# Antibody variants against a Rhodococcus LuxR family regulator

The target is a LuxR family transcriptional regulator from Rhodococcus.

Target sequence: MTTASLDHLRPPQIHAVPGQAHPMARGLRRPHLSPREIEVLLHWLRCDSKNEVAAGLFLSIGTVNTHLARIRTKYRDVGRSAPTKAALVARAVQDGLIELHEL

Starting Fv, numbered sequentially along each chain: VH: QVQLPESGPRLVKPSETLSLTCSVSGESVSSISSWWTWIRQHPGKGLEWIGNILGRRYTDYSPSLKTRLTISIDTSKNQFYLRLNSATAADTAVYYCARFGPPPTPSPIPRLAMDVWGQGTTVTVSS VL: DIVMTQSPLSLPVTPGEPASISCRSSQSLLDSDGYSDLDWYLQKPGQSPQLLIYLASNRASGVPDRFSGSGSGTYFTLKISRVEAEDVGVYYCMQSDDIPFTFGQGTKVEIK

Predicted complex (target, then binder):
């Protein structure tokens, strides 16, 4: 998939205010997803059904569901619940796994 | 064929930033099919994973290096980068870039591995 | 971190004879899909590492069939059915089940 890059601009650096010792300047907490979980997630976001994900990754539907459940649990554990596919799309965009214009 | 030559200064002074470039040909660096990876090998030692980047800005870093480490991409040049701040002699190593991606075999198992590696570049951190 | 332990660390071999290298992980690499995220790499003298085996048992493209991988969970084996002179180098196992990815210490294979 080829997209025109809008990132030739460098991300701005965030400079902490001296003397502050609280977490407000941190980015969103990111769950610790395994490479396999990311593979399943990215396929799920591009497919209309779990059957398509299972076929594309050579997994059973049960295994796809197990991975999605673990992904959702990991997002919930960092305070960023994703109970629906639309919520998972939002999380993936927020975390930089996909860009909105690629969907 | 994907190719991944590394480049950058071979001598870095202590406390300065170690900066390397991996030039990717044969695949877009922004492809979400592959993670772009840095690995290093200290003199006479084994391999150590440093980190990877998927797509535009999704990074995973080795916990031991995370506070000093940045991996980024430039899609217009089709390159990805390693920056390691506050270099010390302990950062002296051969640095490899690699693709963590689906091997090119016609396998029914679409799984990821480090199937393409750069030639490696030696970086020495000393006065 | 998942610790990967290889044995032996040095393996002198006679060409034409079999060789075996083991790799043990500090926790199971078995995923719910039944596969273990364990790869084998060979670094020949003066070269970059190259992929030999992925998912414990799948040979990478161009890898001769004298190389085979087996194992699951926490214990894995790389076998060379008949060692050739070109097989010398350092063999590494690596897990990609969890971040950070970790390698074994390496097994140096050399001709007696």
């Amino acid at each position: 998939m080829t997209t025109a890059s809008l990132d030739h601009l460098r991300p701005p650096q965030i400079h902490a205010v001296p003397g502050q010792a609280h977490p407000m300047a941190r980015g969103l907490r990111r769950p610790h997803l395994s490479p396999r979980e990311i593979e399943v997630l990215l396929h799920w976001l591009r497919c209309d059904s779990k059957n398509e994900v299972a076929a594309g990754l050579f997994l059973s539907i049960g295994t796809v569901n197990t991975h999605l459940a673990r992904i959702r649990t990991k997002y919930r554990d960092v305070g960023r619940s994703a109970p629906t596919k639309a919520a998972l799309v939002a999380r993936a965009v927020q975390d930089g796994l996909i860009e909105l214009h690629e969907l | 064929q994907v190719q991944l030559p590394e480049s950058g200064p071979r001598l870095v002074k202590p406390s300065e930033t170690l900066s390397l470039t991996c030039s990717v040909s044969g695949e877009s660096v922004s492809s979400i099919s592959s993670w772009w990876t840095w690995i290093r090998q200290h003199p006479g030692k084994g391999l150590e994973w440093i980190g990877n980047i998927l797509g535009r800005r999704y990074t995973d870093y080795s916990p031991s290096l995370k506070t000093r480490l940045t991996i980024s991409i430039d899609t217009s040049k089709n390159q990805f980068y390693l920056r390691l701040n506050s270099a010390t002699a302990a950062d002296t190593a051969v640095y490899y870039c690699a693709r963590f991606g689906p091997p090119p075999t016609p396998s029914p198992i679409p799984r990821l591995a480090m199937d393409v590696w750069g030639q490696g570049t030696t970086v020495t951190v000393s006065s | 971190d998942i610790v990967m332990t290889q044995s032996p660390l040095s393996l002198p071999v006679t060409p034409g004879e079999p060789a075996s290298i083991s790799c043990r992980s500090s926790q199971s690499l078995l995923d719910s899909d039944g596969y273990s995220d364990l790869d084998w790499y060979l670094q020949k003298p003066g070269q970059s590492p190259q992929l030999l085996i992925y998912l414990a048992s799948n040979r990478a493209s161009g890898v001769p069939d004298r190389f085979s991988g087996s194992g699951s969970g926490t214990y894995f084996t790389l076998k060379i059915s008949r060692v050739e002179a070109e097989d010398v180098g350092v063999y590494y196992c690596m897990q990609s089940d969890d971040i950070p990815f970790t390698f074994g210490q390496g097994t140096k294979v050399e001709i007696k």

All structures and outcomes here come from comparing computed models, and none is measured.

## 1. VL S96V

On a quick pass, VL S96V seems to hurt predicted binding badly. The serine in CDR-L3 only grazes target P35, yet with valine the model cannot place the antibody reliably. So faint a contact doesn't explain the loss, though a branched side chain may disturb the loop. The starting design remains the current lead.

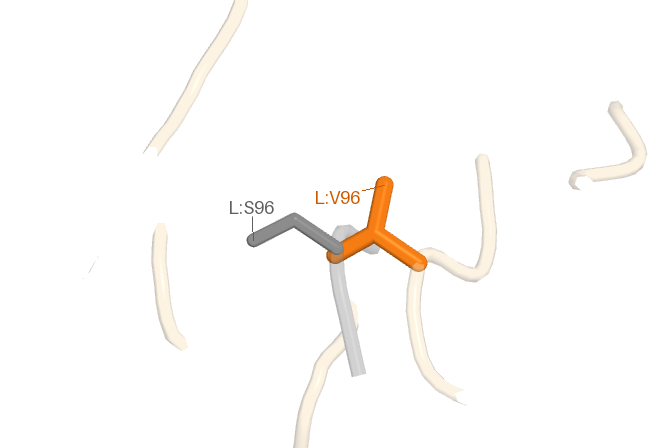
VL S96V, with the old side chain gray and the new one orange; target residues, blue in these close-ups, are too distant to appear. Only one of the repeated predictions is pictured each time, with dashes for its possible hydrogen bonds; only those that persist from model to model count as bonds in the text.

## 2. VH W35Y, R56S and P110D

Under VH W35Y, R56S and P110D, predicted affinity drops sharply. In the current lead, VH W35 rests on target I38, VH R56 on target E99, and VH P110 on target L57 and F58. The variant has no trustworthy pose. Putting a charge beside that hydrophobic pair could be costly, but any of the replacements might be responsible. None is kept.

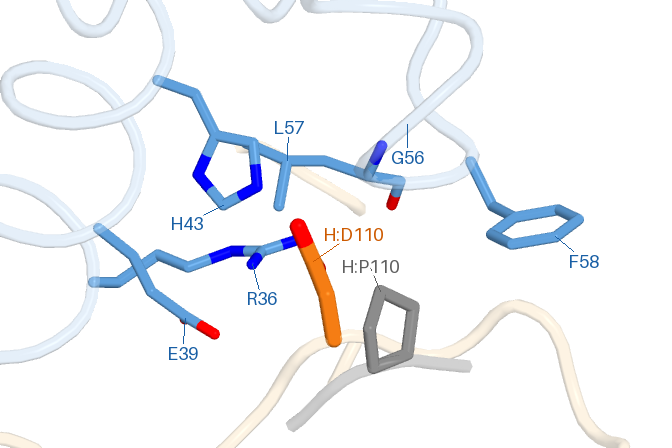
VH P110D laid onto the earlier pose, with target R36, E39, L57 and F58.

## 3. VH Y58W

Think of VH Y58W as a predicted upgrade to binding. The CDR-H2 tyrosine lies against target R30, I38, D95, G96 and L97. Tryptophan trades G96 for L33 and keeps the rest, while VH W35 picks up target P35. The larger ring probably fills this partly hydrophobic patch better. This becomes the current lead.

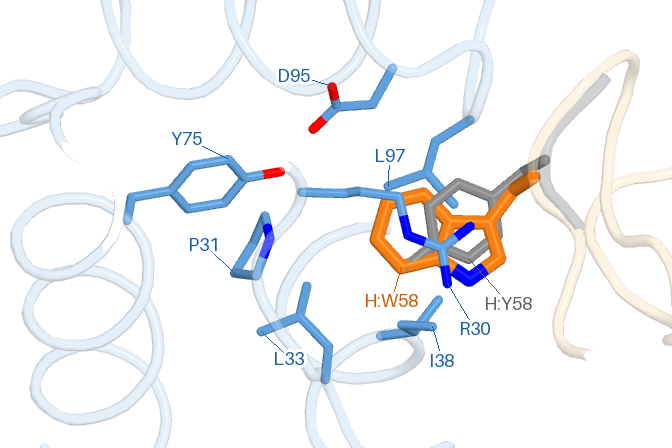
VH Y58W among target R30, L33, I38, D95 and L97.

## 4. VH W58Y with VL D33E and D97L

The variant with VH W58Y, VL D33E and VL D97L is likely to bind far less avidly than the current lead. The pose shifts, and although the restored tyrosine hydrogen-bonds to target R30, it loses target L33, and VH W35 leaves target P35. VL E33 keeps the salt bridge to target R36 and adds a hydrogen bond to target H67. VL L97 gives up the aspartate's faint touch on target S34 and P35.

Undoing the tryptophan plausibly contributes, but the effects cannot be separated. The current lead stays.

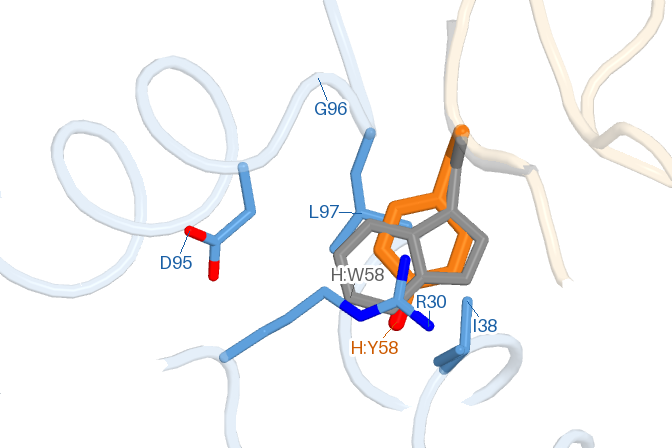
VH W58Y, with the old binder laid onto the new pose, near target R30, I38, D95, G96 and L97.

## 5. VH P110V with VL D33E

Assessed together, VH P110V and VL D33E underperform the current lead in the model. The CDR-H3 valine gains a backbone hydrogen bond to target R36 but loses proline's contact with target L57 and F58. In CDR-L1, the longer glutamate retains target R36 and L59, reaches T63 and hydrogen-bonds to H67. Lost hydrophobic contact or loop rigidity may outweigh those gains. The pair is dropped.

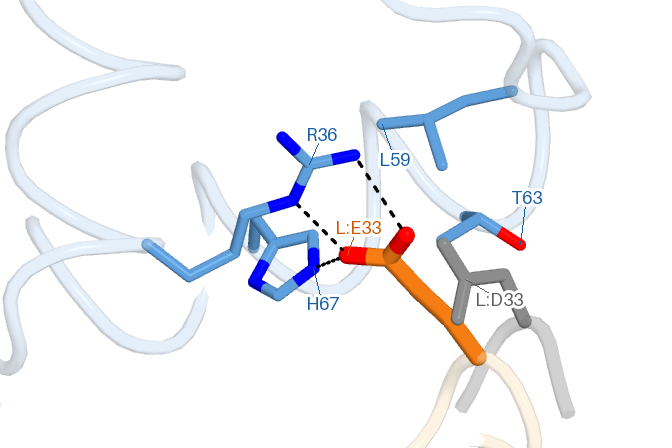
VL D33E beside target R36, L59, T63 and H67.

## 6. VH P110V with VL S32V and D33E

A quick pass on VH P110V, VL S32V and VL D33E suggests they help predicted binding. VL S32 only brushes target T63 and H67, whereas valine settles against T66, H67 and R70. VL E33 again bonds to target R36 and H67, and VH V110 just skims target R36.

Only VL S32V separates this from variant 5, so it earns the credit in this background, probably by covering the helix face with nonpolar surface. All three replacements enter the current lead.

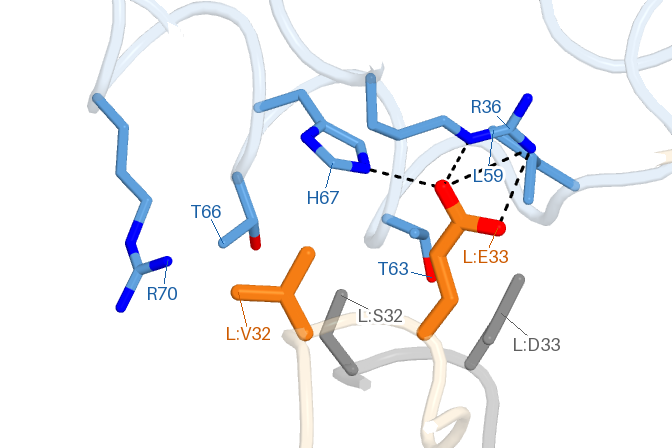
VL S32V and D33E with target R36, L59, T63, T66, H67 and R70.

## 7. VH Y61P with VL F101S

With VH Y61P and VL F101S, computed affinity moves downward. VH Y61 has only a marginal contact with target G19, and proline holds none. Serine removes the CDR-L3 ring that sits against target P35. Aromatic rings pair well with proline, so that loss is a reasonable suspect, though a new proline could also strain CDR-H2. Neither is kept.

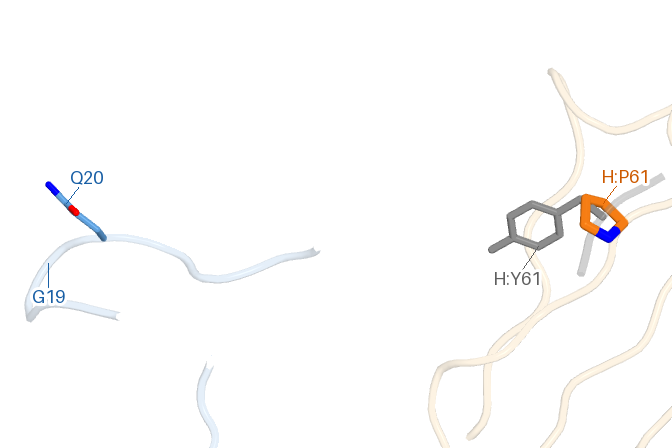
VH Y61P near target G19 and Q20.

## 8. VL S96A and F101G

VL S96A with F101G amounts to a predicted downgrade. Alanine grazes target P35 much as serine does, while glycine loses the phenylalanine's contact with it. The shared pattern with variant 7 suggests that VL F101 matters, although neither tests it alone. The current lead is unchanged.

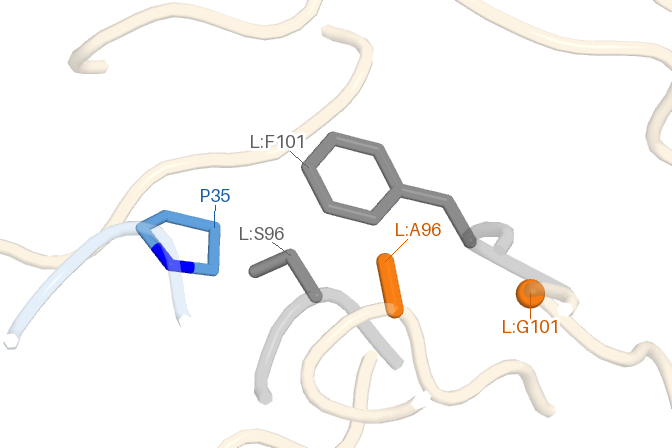
VL S96A and F101G beside target P35.

## 9. VH I32Q and T59W with VL F101M

The variant carrying VH I32Q, VH T59W and VL F101M is expected to bind less avidly than the current lead. The pose moves. In CDR-H1, isoleucine's contact with target R46 gives way to glutamine's glancing approach to L42, R46 and L97. VH W59 keeps the backbone hydrogen bond to target R30 and adds target H22, but VL M101 scarcely reaches target P35. Loosening established nonpolar contacts may cost more than the new one returns. The set is discarded.

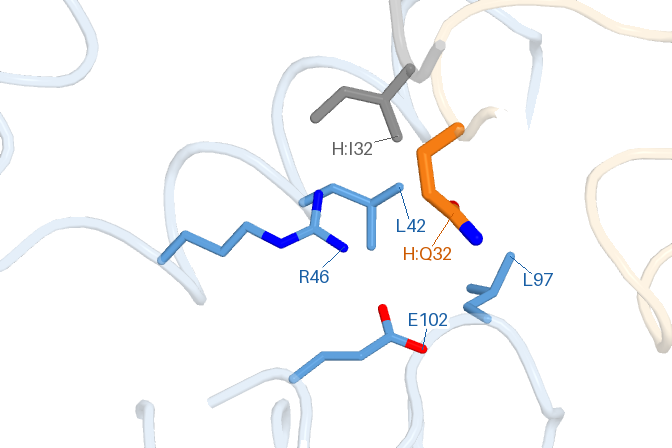
VH I32Q near target L42, R46, L97 and E102.

## 10. VH S28F and R56G with VL V32G

In the model, VH S28F, VH R56G and VL V32G together fall far short of the current lead. No dependable pose emerges. VH S28 has no stable contact to lose, but the glycines remove the side chains meeting target E99 (VH R56) and target T66, H67 and R70 (VL V32). They may also loosen both loops. Nothing is carried forward.

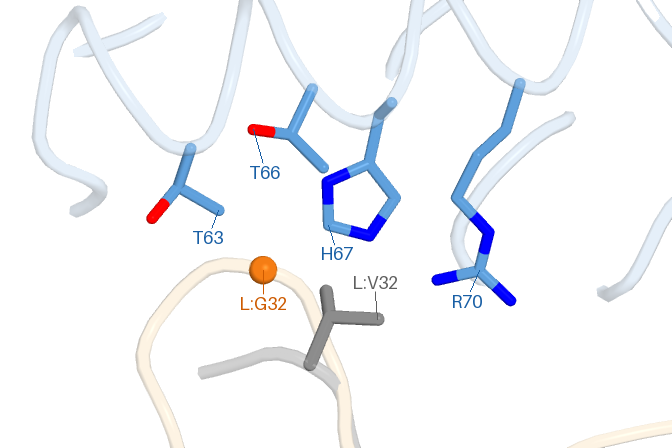
VL V32G with target T63, T66, H67 and R70.

## 11. VH R56N and W58D with VL I99T

At a first look, VH R56N, VH W58D and VL I99T seem very damaging to predicted binding. Again the model finds no convincing arrangement. In the current lead, VH R56 meets target E99, VL I99 makes a backbone hydrogen bond to target H32, and VH W58 covers target R30, I38, D95 and L97. Aspartate there would remove the ring and bring negative charge near target D95, a plausible but unisolated cause. The current lead stands.

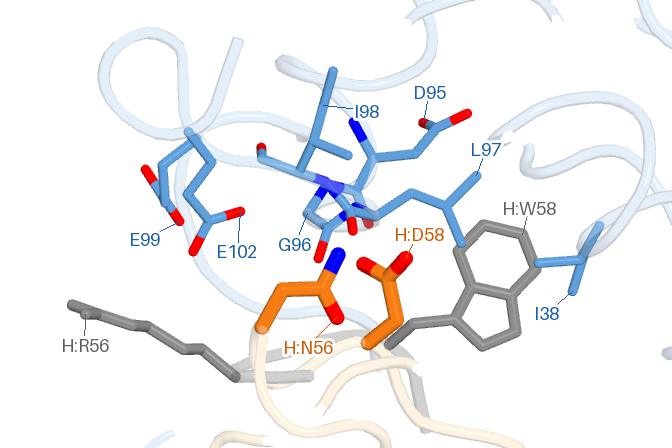
VH W58D and R56N laid onto the earlier pose, with target I38, D95, L97 and E99.

## 12. VH L112K

Under VH L112K, predicted affinity hardly moves. The CDR-H3 leucine makes little contact with target E39, while lysine forms a salt bridge with it, and VL E33 sits closer against target R36. The cost of stripping water from the charges may cancel the attraction. The replacement is not adopted here.

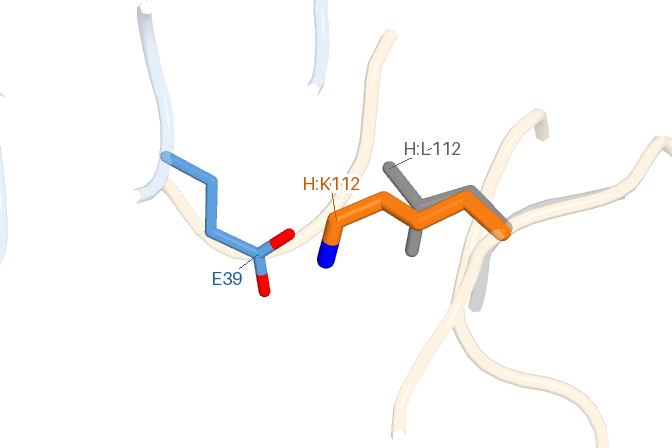
VH L112K beside target E39.

## 13. VH F100Y and L112K

Think of VH F100Y plus L112K as a step up in modelled binding. Lysine again pairs with target E39, and tyrosine rests on target P35 as phenylalanine does. VH V110 gains a backbone hydrogen bond to target R36 and contact with target L57, while VL E33 reaches target T63.

Comparison with variant 12 points to the tyrosine, at least alongside the lysine. Its own contacts don't explain the gain, but it may help seat CDR-H3. Both replacements join the current lead.

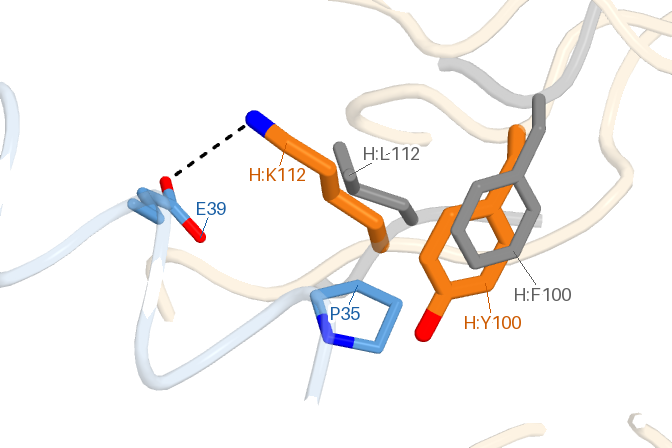
VH F100Y and L112K with target P35 and E39.

## 14. VH W58N and R111L with VL E33D

The variant combining VH W58N, VH R111L and VL E33D is likely to bind much less avidly than the current lead. Asparagine hydrogen-bonds to target R30 and retains I38 but loses D95 and L97. The pose shifts, and VH T59 and D60 both let go of target R30. Leucine removes a like-charge pairing with target R36, along with most of that contact. VL D33 keeps its salt bridge but loses target L59, T63 and H67.

A new bridge from VH R57 to target E102 apparently cannot offset so many losses. The variant is set aside.

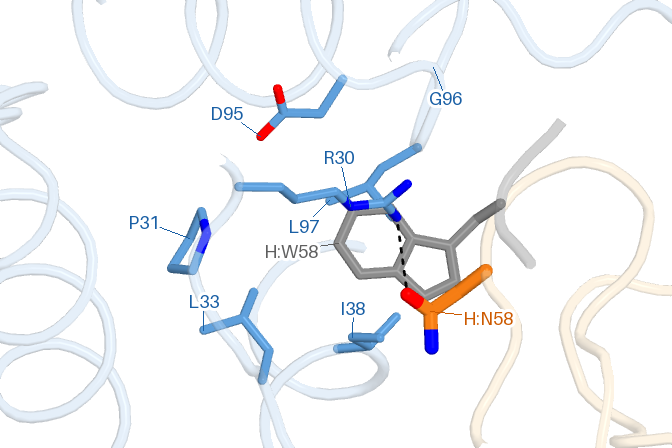
VH W58N among target R30, I38, D95 and L97.

## 15. VL E33D and I99D

Assessed as a pair, VL E33D and I99D trail the current lead in predicted binding. The shorter VL D33 still bonds to target R36 and H67 but no longer lies against T63 or H67. VL D99 hydrogen-bonds to target H32 yet loses isoleucine's nonpolar contact with H32 and P35. Polar bonds seem not to replace close packing here, and neither replacement is kept.

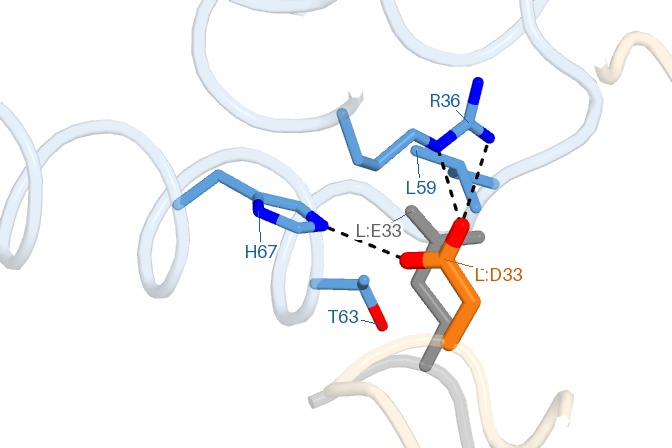
VL E33D with target R36, L59, T63 and H67.

## What this target wants

Variant 13 is the best overall, with a confidently modelled interface and predicted binding far better than the start. It carries VH Y58W, F100Y, P110V and L112K, plus VL S32V and D33E.

Final design: VH: QVQLPESGPRLVKPSETLSLTCSVSGESVSSISSWWTWIRQHPGKGLEWIGNILGRRWTDYSPSLKTRLTISIDTSKNQFYLRLNSATAADTAVYYCARYGPPPTPSPIVRKAMDVWGQGTTVTVSS VL: DIVMTQSPLSLPVTPGEPASISCRSSQSLLDVEGYSDLDWYLQKPGQSPQLLIYLASNRASGVPDRFSGSGSGTYFTLKISRVEAEDVGVYYCMQSDDIPFTFGQGTKVEIK

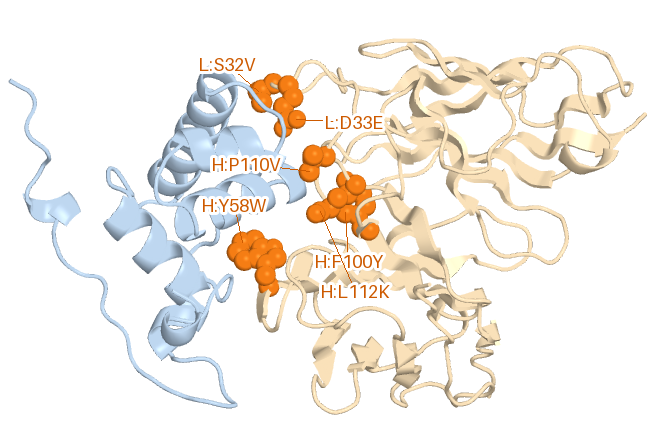
The final complex, with the target pale blue, the binder pale orange and the changed side chains as orange spheres.

The predictions favor tryptophan at VH 58 against target R30, I38, D95 and L97, and valine at VL 32 against target T66, H67 and R70. They also favor surrounding target P35 with aromatic and nonpolar side chains: VH W35, VH Y100, VL I99 and VL F101.

Complementary charges complete the interface. VH R57 meets target E99, VH D60 meets target R30, VH K112 meets target E39, and VL E33 meets target R36. The lysine is neutral by itself in the model, and VL E33 and VH V110 succeed only alongside VL V32, so none is an established gain alone.

The models argue against valine at VL 96. With less certainty, since these replacements come in groups, they also disfavor small polar residues at VH 58, shrinking VH R56, removing the ring at VL 101 and making VL 99 polar. Above all, they discourage trading close packing for an extra hydrogen bond or salt bridge.